The target is a CopG-family ribbon-helix-helix protein from Opitutaceae.

Target sequence: MKSSLTMDKLLPVRTTFSFYTEDLDAIRELRRELRELGLRIDTVKAVRGILHVTSESELLARSIIQFKADEAKKGPREIEMVETRLSVILPAEDLRKLDDVVDELDMKRIKMSRSYVLRALIRSLPPVKTIFKPLAKFTEEKNKAVREQAIKARAATRATRAKKRR

Starting binder sequence: NDDDDELNAEIVKYWRDLFREHFNVLLEAGLSLEEAARILREQAKRGIANLPGHSDKAKRTIEAAFLKQAAEYLRRKRRQ

Predicted structure:
Amino acid sequence: MKSSLTMDKLLPVRTTFSFYTEDLDAIRELRRELRELGLRIDTVKAVRGILHVTSESELLARSIIQFKADEAKKGPREIEMVETRLSVILPAEDLRKLDDVVDELDMKRIKMSRSYVLRALIRSLPPVKTIFKPLAKFTEEKNKAVREQAIKARAATRATRAKKRR
Amino acid sequence: NDDDDELNAEIVKYWRDLFREHFNVLLEAGLSLEEAARILREQAKRGIANLPGHSDKAKRTIEAAFLKQAAEYLRRKRRQ
């Protein structure tokens, strides 16, 4: 029995990412722009949405490589930014998407941490206007799965009660 | 980890946030408040029971905290 809401996929996994303040600012700005377009999400949902939107594109590796090249062009960072941390709990299925990217890059001999990959995804996003509709669709697909699972649970309960009356 | 109070609080928050989000979706889909709450409490309880690396005692503590917060949320929703 398989469903997008199976318990294995919903299990919480605590994940800590090593970020810089500019990475957190990028998430904050993304959330502000999405809110202006009518999509209100917190940081965890923003991370999940980014993973969803980017994991459906063969452009993912290219975007990460481009980010690395762009970082190299900046030269030594002027400010030695204290590494900051983002600790979130993600459903196991979302973390698997990120790990799949890390594993794919590793198979190509490009060794990058989870944190670096996520930073690259955040900093390489297309303009918010371009990704708004895919992010909104992702939210609706999750809502649809919730409704479908609830309808099945309700039907199973009613069938059981009908048998007991007989 | 049974003794990590911070992790346990974050796990409770995870299930609470999931409950609240899905609850509104189910109400909009036409389920009664009581049906939606029952389904979602059962979902969270099963998830908590299956947490890797937690003792039965830790799972019961996490579940109790979740159920308390879910009940508080439901009281507010019933008044609306």
């Amino acid at each position: 029995m398989k469903s997008s809401l199976t318990m294995d996929k919903l299990l919480p996994v605590r994940t800590t990412f090593s970020f810089y303040t500019e990475d957190l600012d990028a998430i904050r700005e993304l959330r502000r722009e999405l809110r202006e377009l009518g999509l209100r999400i917190d940081t965890v949902k923003a991370v999940r949405g980014i993973l969803h939107v980017t994991s459906e594109s063969e452009l993912l590796a290219r975007s990460i490589i481009q980010f690395k090249a762009d970082e190299a062009k900046k030269g030594p960072r002027e400010i030695e930014m204290v590494e900051t941390r983002l600790s979130v709990i993600l459903p196991a299925e979302d973390l698997r998407k990120l790990d799949d990217v890390v594993d794919e890059l590793d198979m190509k001999r490009i060794k990058m941490s989870r944190s670096y990959v996520l930073r690259a995804l955040i900093r390489s996003l297309p303009p918010v206007k371009t990704i708004f509709k895919p992010l909104a669709k992702f939210t609706e697909e999750k809502n649809k799965a919730v409704r479908e699972q609830a309808i099945k649970a309700r039907a199973a309960t009613r069938a059981t009660r009908a048998k007991k009356r007989r | 980890n049974d003794d990590d109070d911070e992790l346990n609080a974050e796990i409770v928050k995870y299930w609470r946030d999931l409950f609240r989000e899905h609850f509104n979706v189910l109400l909009e889909a036409g389920l009664s408040l009581e049906e939606a709450a029952r389904i979602l409490r059962e979902q969270a309880k099963r998830g908590i029971a299956n947490l890797p690396g937690h003792s039965d005692k830790a799972k019961r503590t996490i579940e109790a905290a979740f159920l308390k917060q879910a009940a508080e949320y439901l009281r507010r929703k019933r008044r609306q």

Every structure and every change in binding described here is a computed prediction, unconfirmed by measurement.

Suppose we claim that the W15Y candidate and the starting binder hold the target about equally well. True or false? False: the candidate is predicted to bind far better. Position 15, in the binder's first helix, rests against target P12 whether it is tryptophan or tyrosine. The differences lie nearby: binder Y14 now packs against target L10, and binder L18 against target M7 and L10, while binder Q43 lets go of L10. Perhaps the smaller ring lets the helix settle more closely against this hydrophobic stretch. The candidate becomes the parent, the design on which further mutations are made.

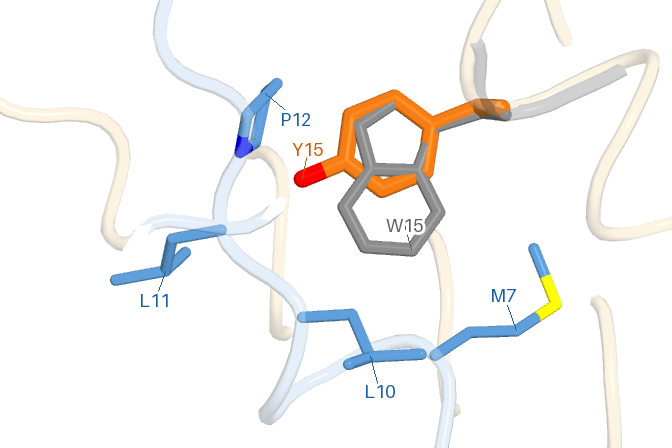
W15Y beside target M7, L10, L11 and P12, with the old side chain in gray, the new one in orange and target residues in blue. Here and below, any dashes link polar atoms that lie close in one sampled model; the text follows the consensus of the predictions, so the two can differ.

Is binding lost with Y14F? No, in the prediction it is preserved. Binder Y14 lies against target L10, P12, I89 and P91 and hydrogen bonds to the backbone of L10. Phenylalanine gives up that bond but keeps the same packing partners, which suggests that the ring matters more than its hydroxyl. With no clear advantage, the parent stays as it is.

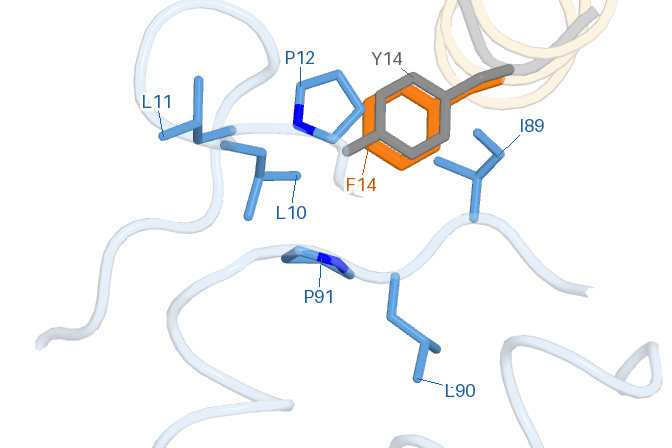
Y14F among target L10, P12, I89 and P91.

What does L18F do to binding? It is predicted to weaken it severely. In the parent, L18 reaches from the first helix to target M7 and L10. With phenylalanine there is no reliable model of the complex, so we cannot inspect new contacts. A plausible reading is that the site suits leucine's shape and cannot accommodate a rigid ring, even a hydrophobic one. We keep leucine.

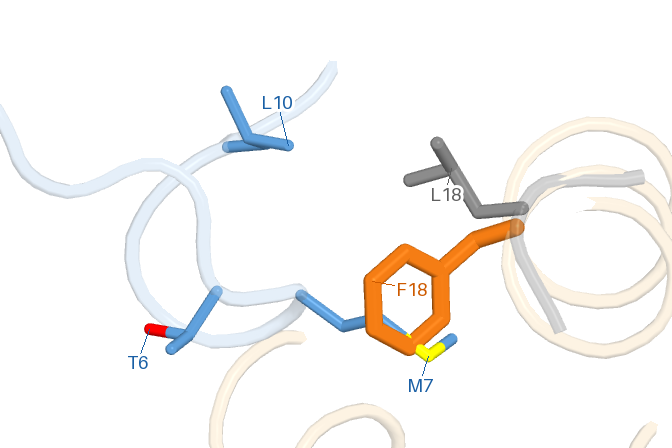
L18F, overlaid on the parent's pose, near target T6, M7 and L10.

Gain, loss or no change from Y14V? A large predicted loss, with no trustworthy placement of the binder. Tyrosine and phenylalanine both span the target patch formed by L10, P12, I89 and P91. Valine is probably too short to do so, and its branching next to the backbone makes it less comfortable in a helix. The mutation is dropped.

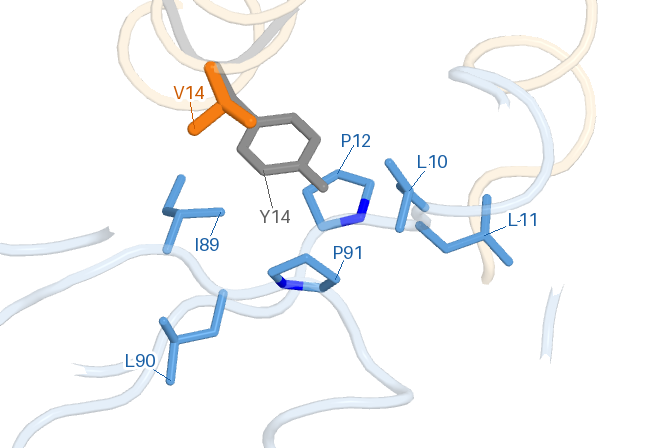
Y14V, overlaid on the parent's pose, with target L10, P12, I89 and P91.

Would it be true to say that the E21F candidate and the parent bind about equally? No, the candidate is expected to bind far worse. Binder E21, in the first helix, forms a salt bridge with target K45. Phenylalanine cannot pair with that charge and brings a greasy ring to a polar neighborhood. That may explain the decline, though the candidate's position on the target is too uncertain to tell. Glutamate stays.

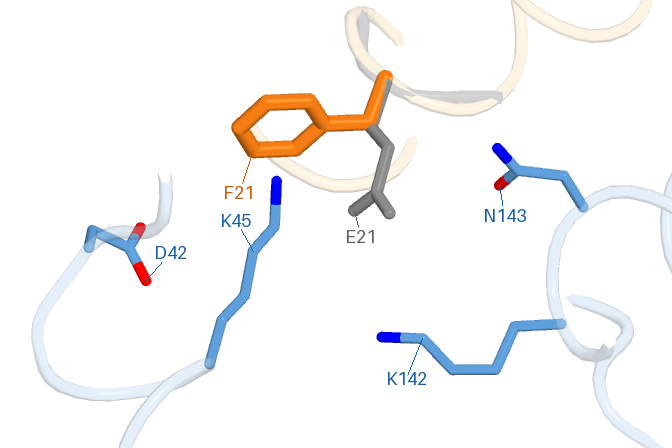
E21F, overlaid on the parent's pose, near target D42, K45, K142 and N143.

Do we lose binding with R38N? Yes, predicted binding declines. Binder R38, in the second helix, sits close to target R161, so removing a positive charge might be expected to relieve repulsion. Yet asparagine makes no lasting contact with the target, and the contacts do not explain the loss. Arginine's longer reach or its greater liking for helices could matter. We retain R38.

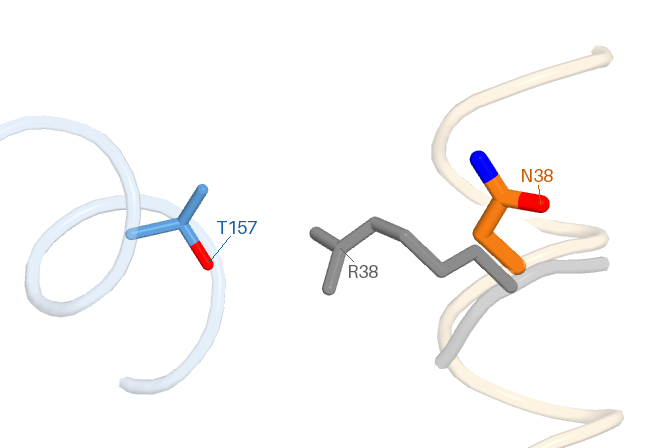
R38N near target T157.

How does L18H affect binding? The prediction is a steep drop, and the complex cannot be modelled with confidence. Histidine offers a polar ring where binder L18 offered an aliphatic chain to target M7 and L10. Since phenylalanine also fares badly, polarity is unlikely to be the whole story, and a flat ring may simply be the wrong shape. The parent is unchanged.

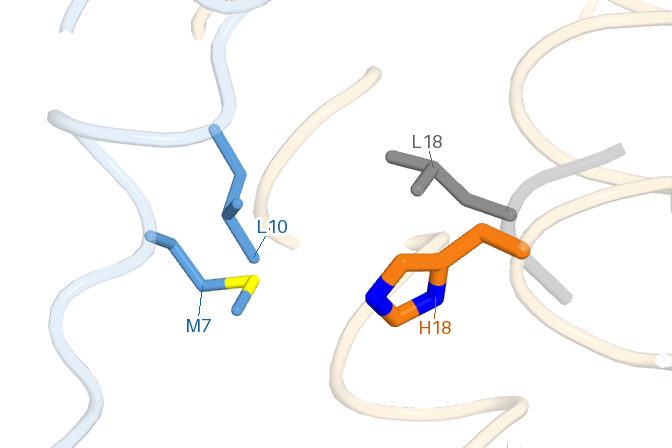
L18H beside target M7 and L10.

Now take Y14F, R20E and Q43A together: gain, loss or no change? A predicted gain. Binder F14 again keeps the ring's packing and forgoes the hydrogen bond. Position 20, in the first helix, has no persistent target contact as either arginine or glutamate, though the swap makes the binder more negative opposite a target rich in basic residues. In the second helix, Q43 lies against target T6, M7 and D8 and hydrogen bonds to the M7 backbone, whereas alanine keeps only the packing on M7.

Elsewhere, binder A44 meets target M7 and binder D3 forms a salt bridge with target R14. Binder L18 parts from target L10, binder H22 from target M7, and binder E35 from target R158. Y14F alone makes little difference, so the benefit presumably involves R20E or Q43A, but we cannot apportion it. All three mutations enter the new parent.

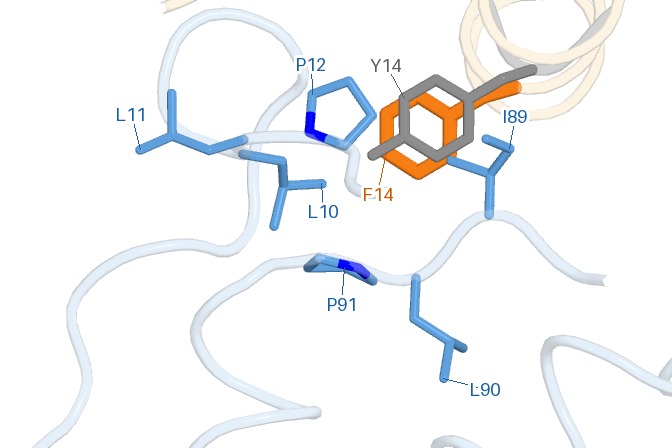
Y14F with target L10, L11, P12, I89, L90 and P91.

True or false: a candidate carrying F14I, L40W and G47K binds about as well as the parent? False; it is predicted to bind far worse, and no dependable bound arrangement emerges. Isoleucine removes the ring that covers target L10, P12, I89 and P91, recalling the valine result. In the binder's second helix, L40 packs against target M7, and G47 only grazes M7 and D8. Tryptophan and lysine could both crowd that region. Any of these changes could be responsible, and none is kept.

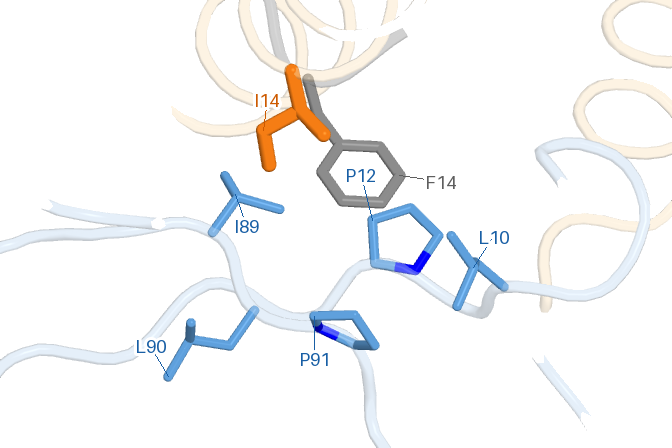
F14I, overlaid on the parent's pose, among target L10, P12, I89 and P91.

Is binding lost with E6M, E10I and L40D? Yes, the computed decline is large, and the binder's placement is unresolved. In the parent's first helix, E6 just brushes target R14, while E10 forms a salt bridge with R14 and packs against target I89. The candidate removes both negative charges and puts one at position 40, where leucine covers the hydrophobic target M7. Both the missing salt bridge and the misplaced charge look costly, but they cannot be separated here. We set all three aside.

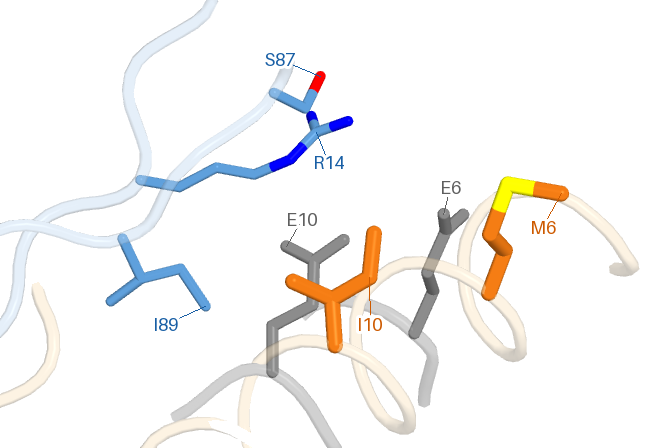
E10I and E6M near target R14, S87 and I89.

What does L26Y do to binding? It weakens it greatly in the prediction. Binder position 26, late in the first helix, packs against target V146 and A150 with either side chain. Some neighbors gain contacts: binder L18 with target L10, binder V25 with target R147, and binder L31 with target R154. However, binder E35 loses its salt bridge to target R154, and binder I39 comes away from target A150. The larger tyrosine may be wedging the binder's second helix off the target helix. Leucine stays.

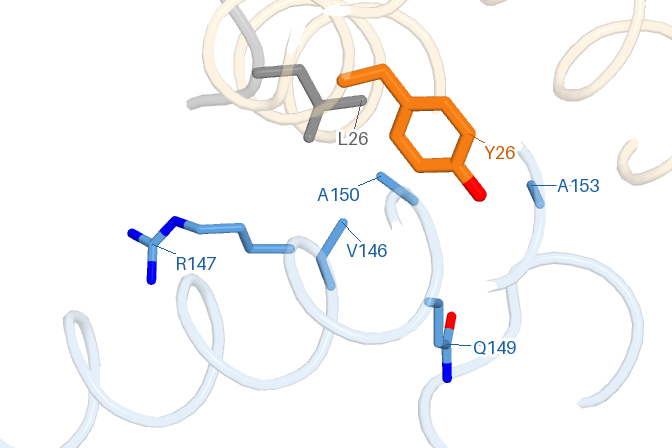
L26Y against target V146, R147, Q149, A150 and A153.

Gain, loss or no change from E21Q, L31Q and G47E? A heavy predicted loss, with no credible model of the bound state. Glutamine at binder position 21 gives up the charge that pairs with target K45, as phenylalanine did. Binder L31, in the loop between the helices, lightly touches target A150 and R154, and here it turns polar. Glutamate at 47 adds bulk and brings a negative charge near target D8. Each is a possible cause, and the parent stands.

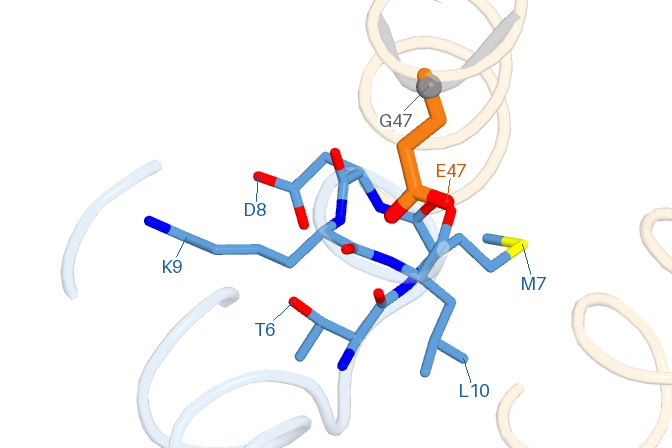
G47E, overlaid on the parent's pose, near target M7, D8, K9 and L10.

Make L18F on the current parent, and suppose we claim that the two bind about equally. True or false? False: predicted binding is far worse, and again no pose can be trusted. In this parent, binder L18 packs against target M7 but no longer L10. Even so, phenylalanine is not tolerated. Seeing this on both backgrounds supports the idea that the site favors leucine's shape, and we keep it.

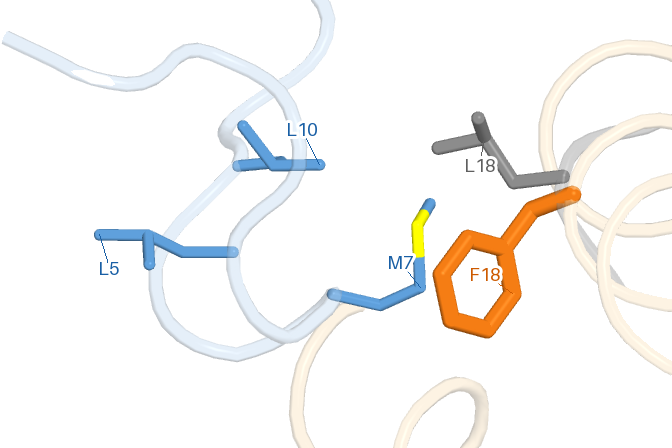
L18F near target L5, M7 and L10.

Does G47R cost us binding? Yes, a great deal by the prediction, which leaves the binding geometry uncertain. Binder G47 makes only glancing contact with target M7 and D8. Arginine might in principle pair with D8, but it needs far more room than glycine. The candidates with lysine or glutamate here also do badly, although they carry other mutations. Since both charges disappoint, crowding by the target's nearby chain is a reasonable guess. Glycine remains.

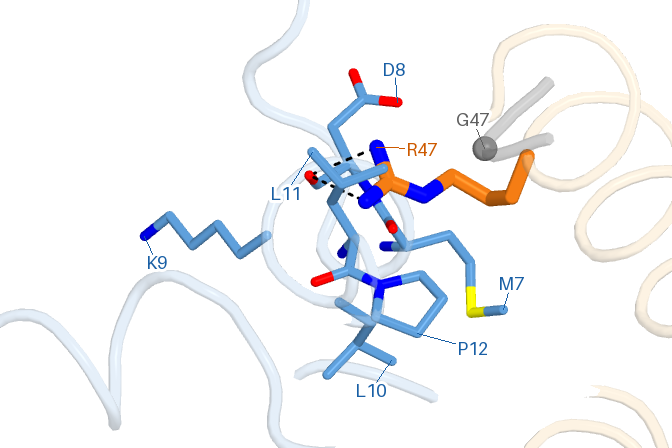
G47R beside target residues M7 through P12.

What happens to binding with A29N, E35S and A43L? It is expected to fall sharply, and the binder finds no convincing position. Binder A29, at the end of the first helix, packs against target R147, and asparagine is larger and more polar. Binder E35, in the second helix, both packs against target R154 and pairs with its charge, a salt bridge serine cannot make. Leucine at 43 adds branched bulk where alanine meets target M7. We cannot single out a cause, and none of these goes forward.

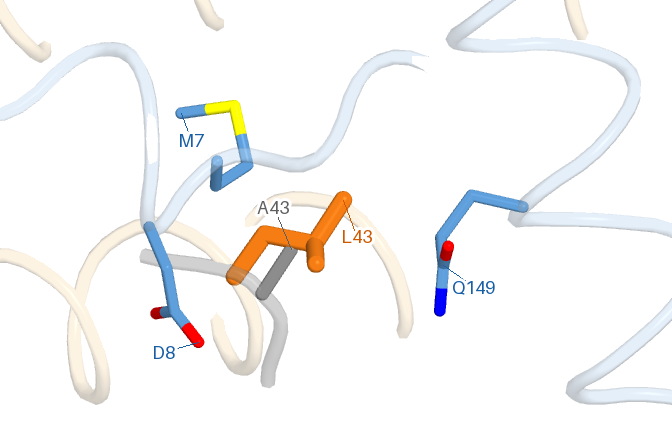
A43L near target M7, D8 and Q149.

And F14Y, A44R and P52R: gain, loss or no change? A large loss is predicted. Binder Y14 restores the hydrogen bond to the target L10 backbone but loses the packing against that residue. Binder A44 packs against target M7, whereas arginine only skims M7 and L10. Binder position 52, in a loop, hardly reaches target L11 as either proline or arginine.

Across the interface, the salt bridge from binder D3 to target R14 disappears, binder L18 leaves target M7, and binder V25 shifts from target V146 to R147. Binder I39 gains contact with target R154, while binder R38 comes near the like-charged target R161. Tyrosine and phenylalanine at 14 performed alike earlier, so suspicion falls on the new arginines, though neither is tested alone. We keep the parent.

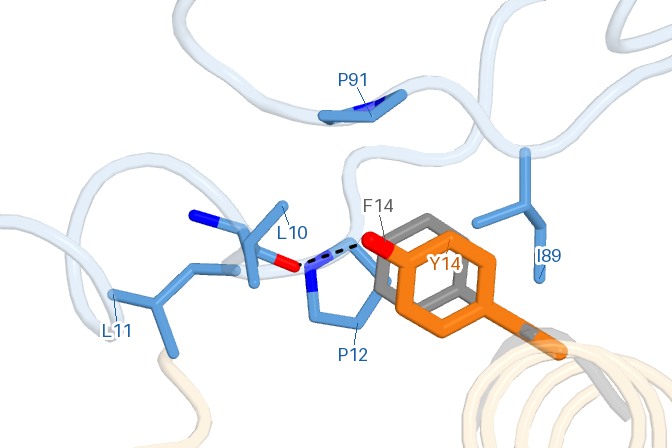
F14Y with target L10, P12, I89 and P91.

Is it true that the L31F candidate and the parent bind about equally? No, the candidate is predicted to bind better. From the loop between the binder's helices, L31 only grazes target A150 and R154. Phenylalanine packs against both and reaches target I151 as well. Binder L26 also gains contact with target R147, while binder V25 loses target V146. The ring appears to fill space that leucine leaves open, lying against hydrophobic side chains and the long stem of an arginine. The mutation is kept.

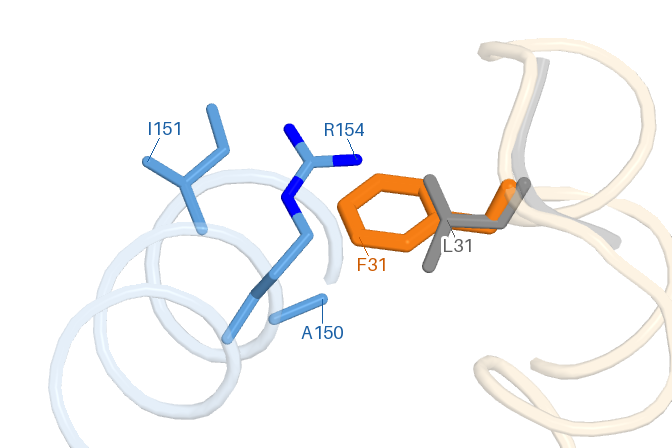
L31F beside target A150, I151 and R154.

This candidate is the best overall. It carries Y14F, W15Y, R20E, L31F and Q43A, has a confidently modelled interface, and is predicted to bind far better than the starting design.

Final binder sequence: NDDDDELNAEIVKFYRDLFEEHFNVLLEAGFSLEEAARILREAAKRGIANLPGHSDKAKRTIEAAFLKQAAEYLRRKRRQ

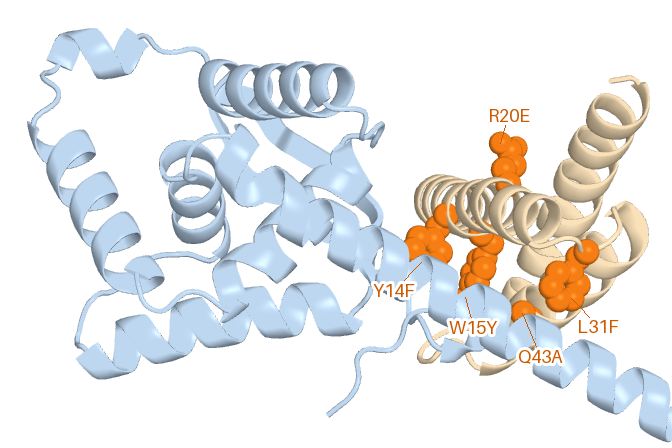
The whole final complex, with the target in pale blue, the binder in pale orange and side chains that differ from the start as orange spheres.

So what does this target want from a binder? The predictions favor an aromatic ring at binder position 14, over target L10, P12, I89 and P91, with tyrosine rather than tryptophan at 15 beside target P12. Around target M7, they favor leucine at binder position 18 and glycine at 47. Binder L40, A43 and A44 complete that patch, though the evidence for them comes only from combined mutations. Along the target helix from V146 to R154, they favor leucine at binder position 26 and phenylalanine at 31, supported by binder A29 and I39.

Around this packing, the predictions favor keeping acidic binder residues opposite the target's positive charges: D3 and E10 at R14, E21 at K45, and E35 at R154, with only E21 tested on its own. In the final model, binder R46 also pairs with target D8, and binder R38 hydrogen bonds to target T157 despite the nearby R161. The changes to avoid, on these predictions, are small branched side chains at binder position 14, rings at 18, 21 and 26, asparagine at 38, and long charged side chains at 47.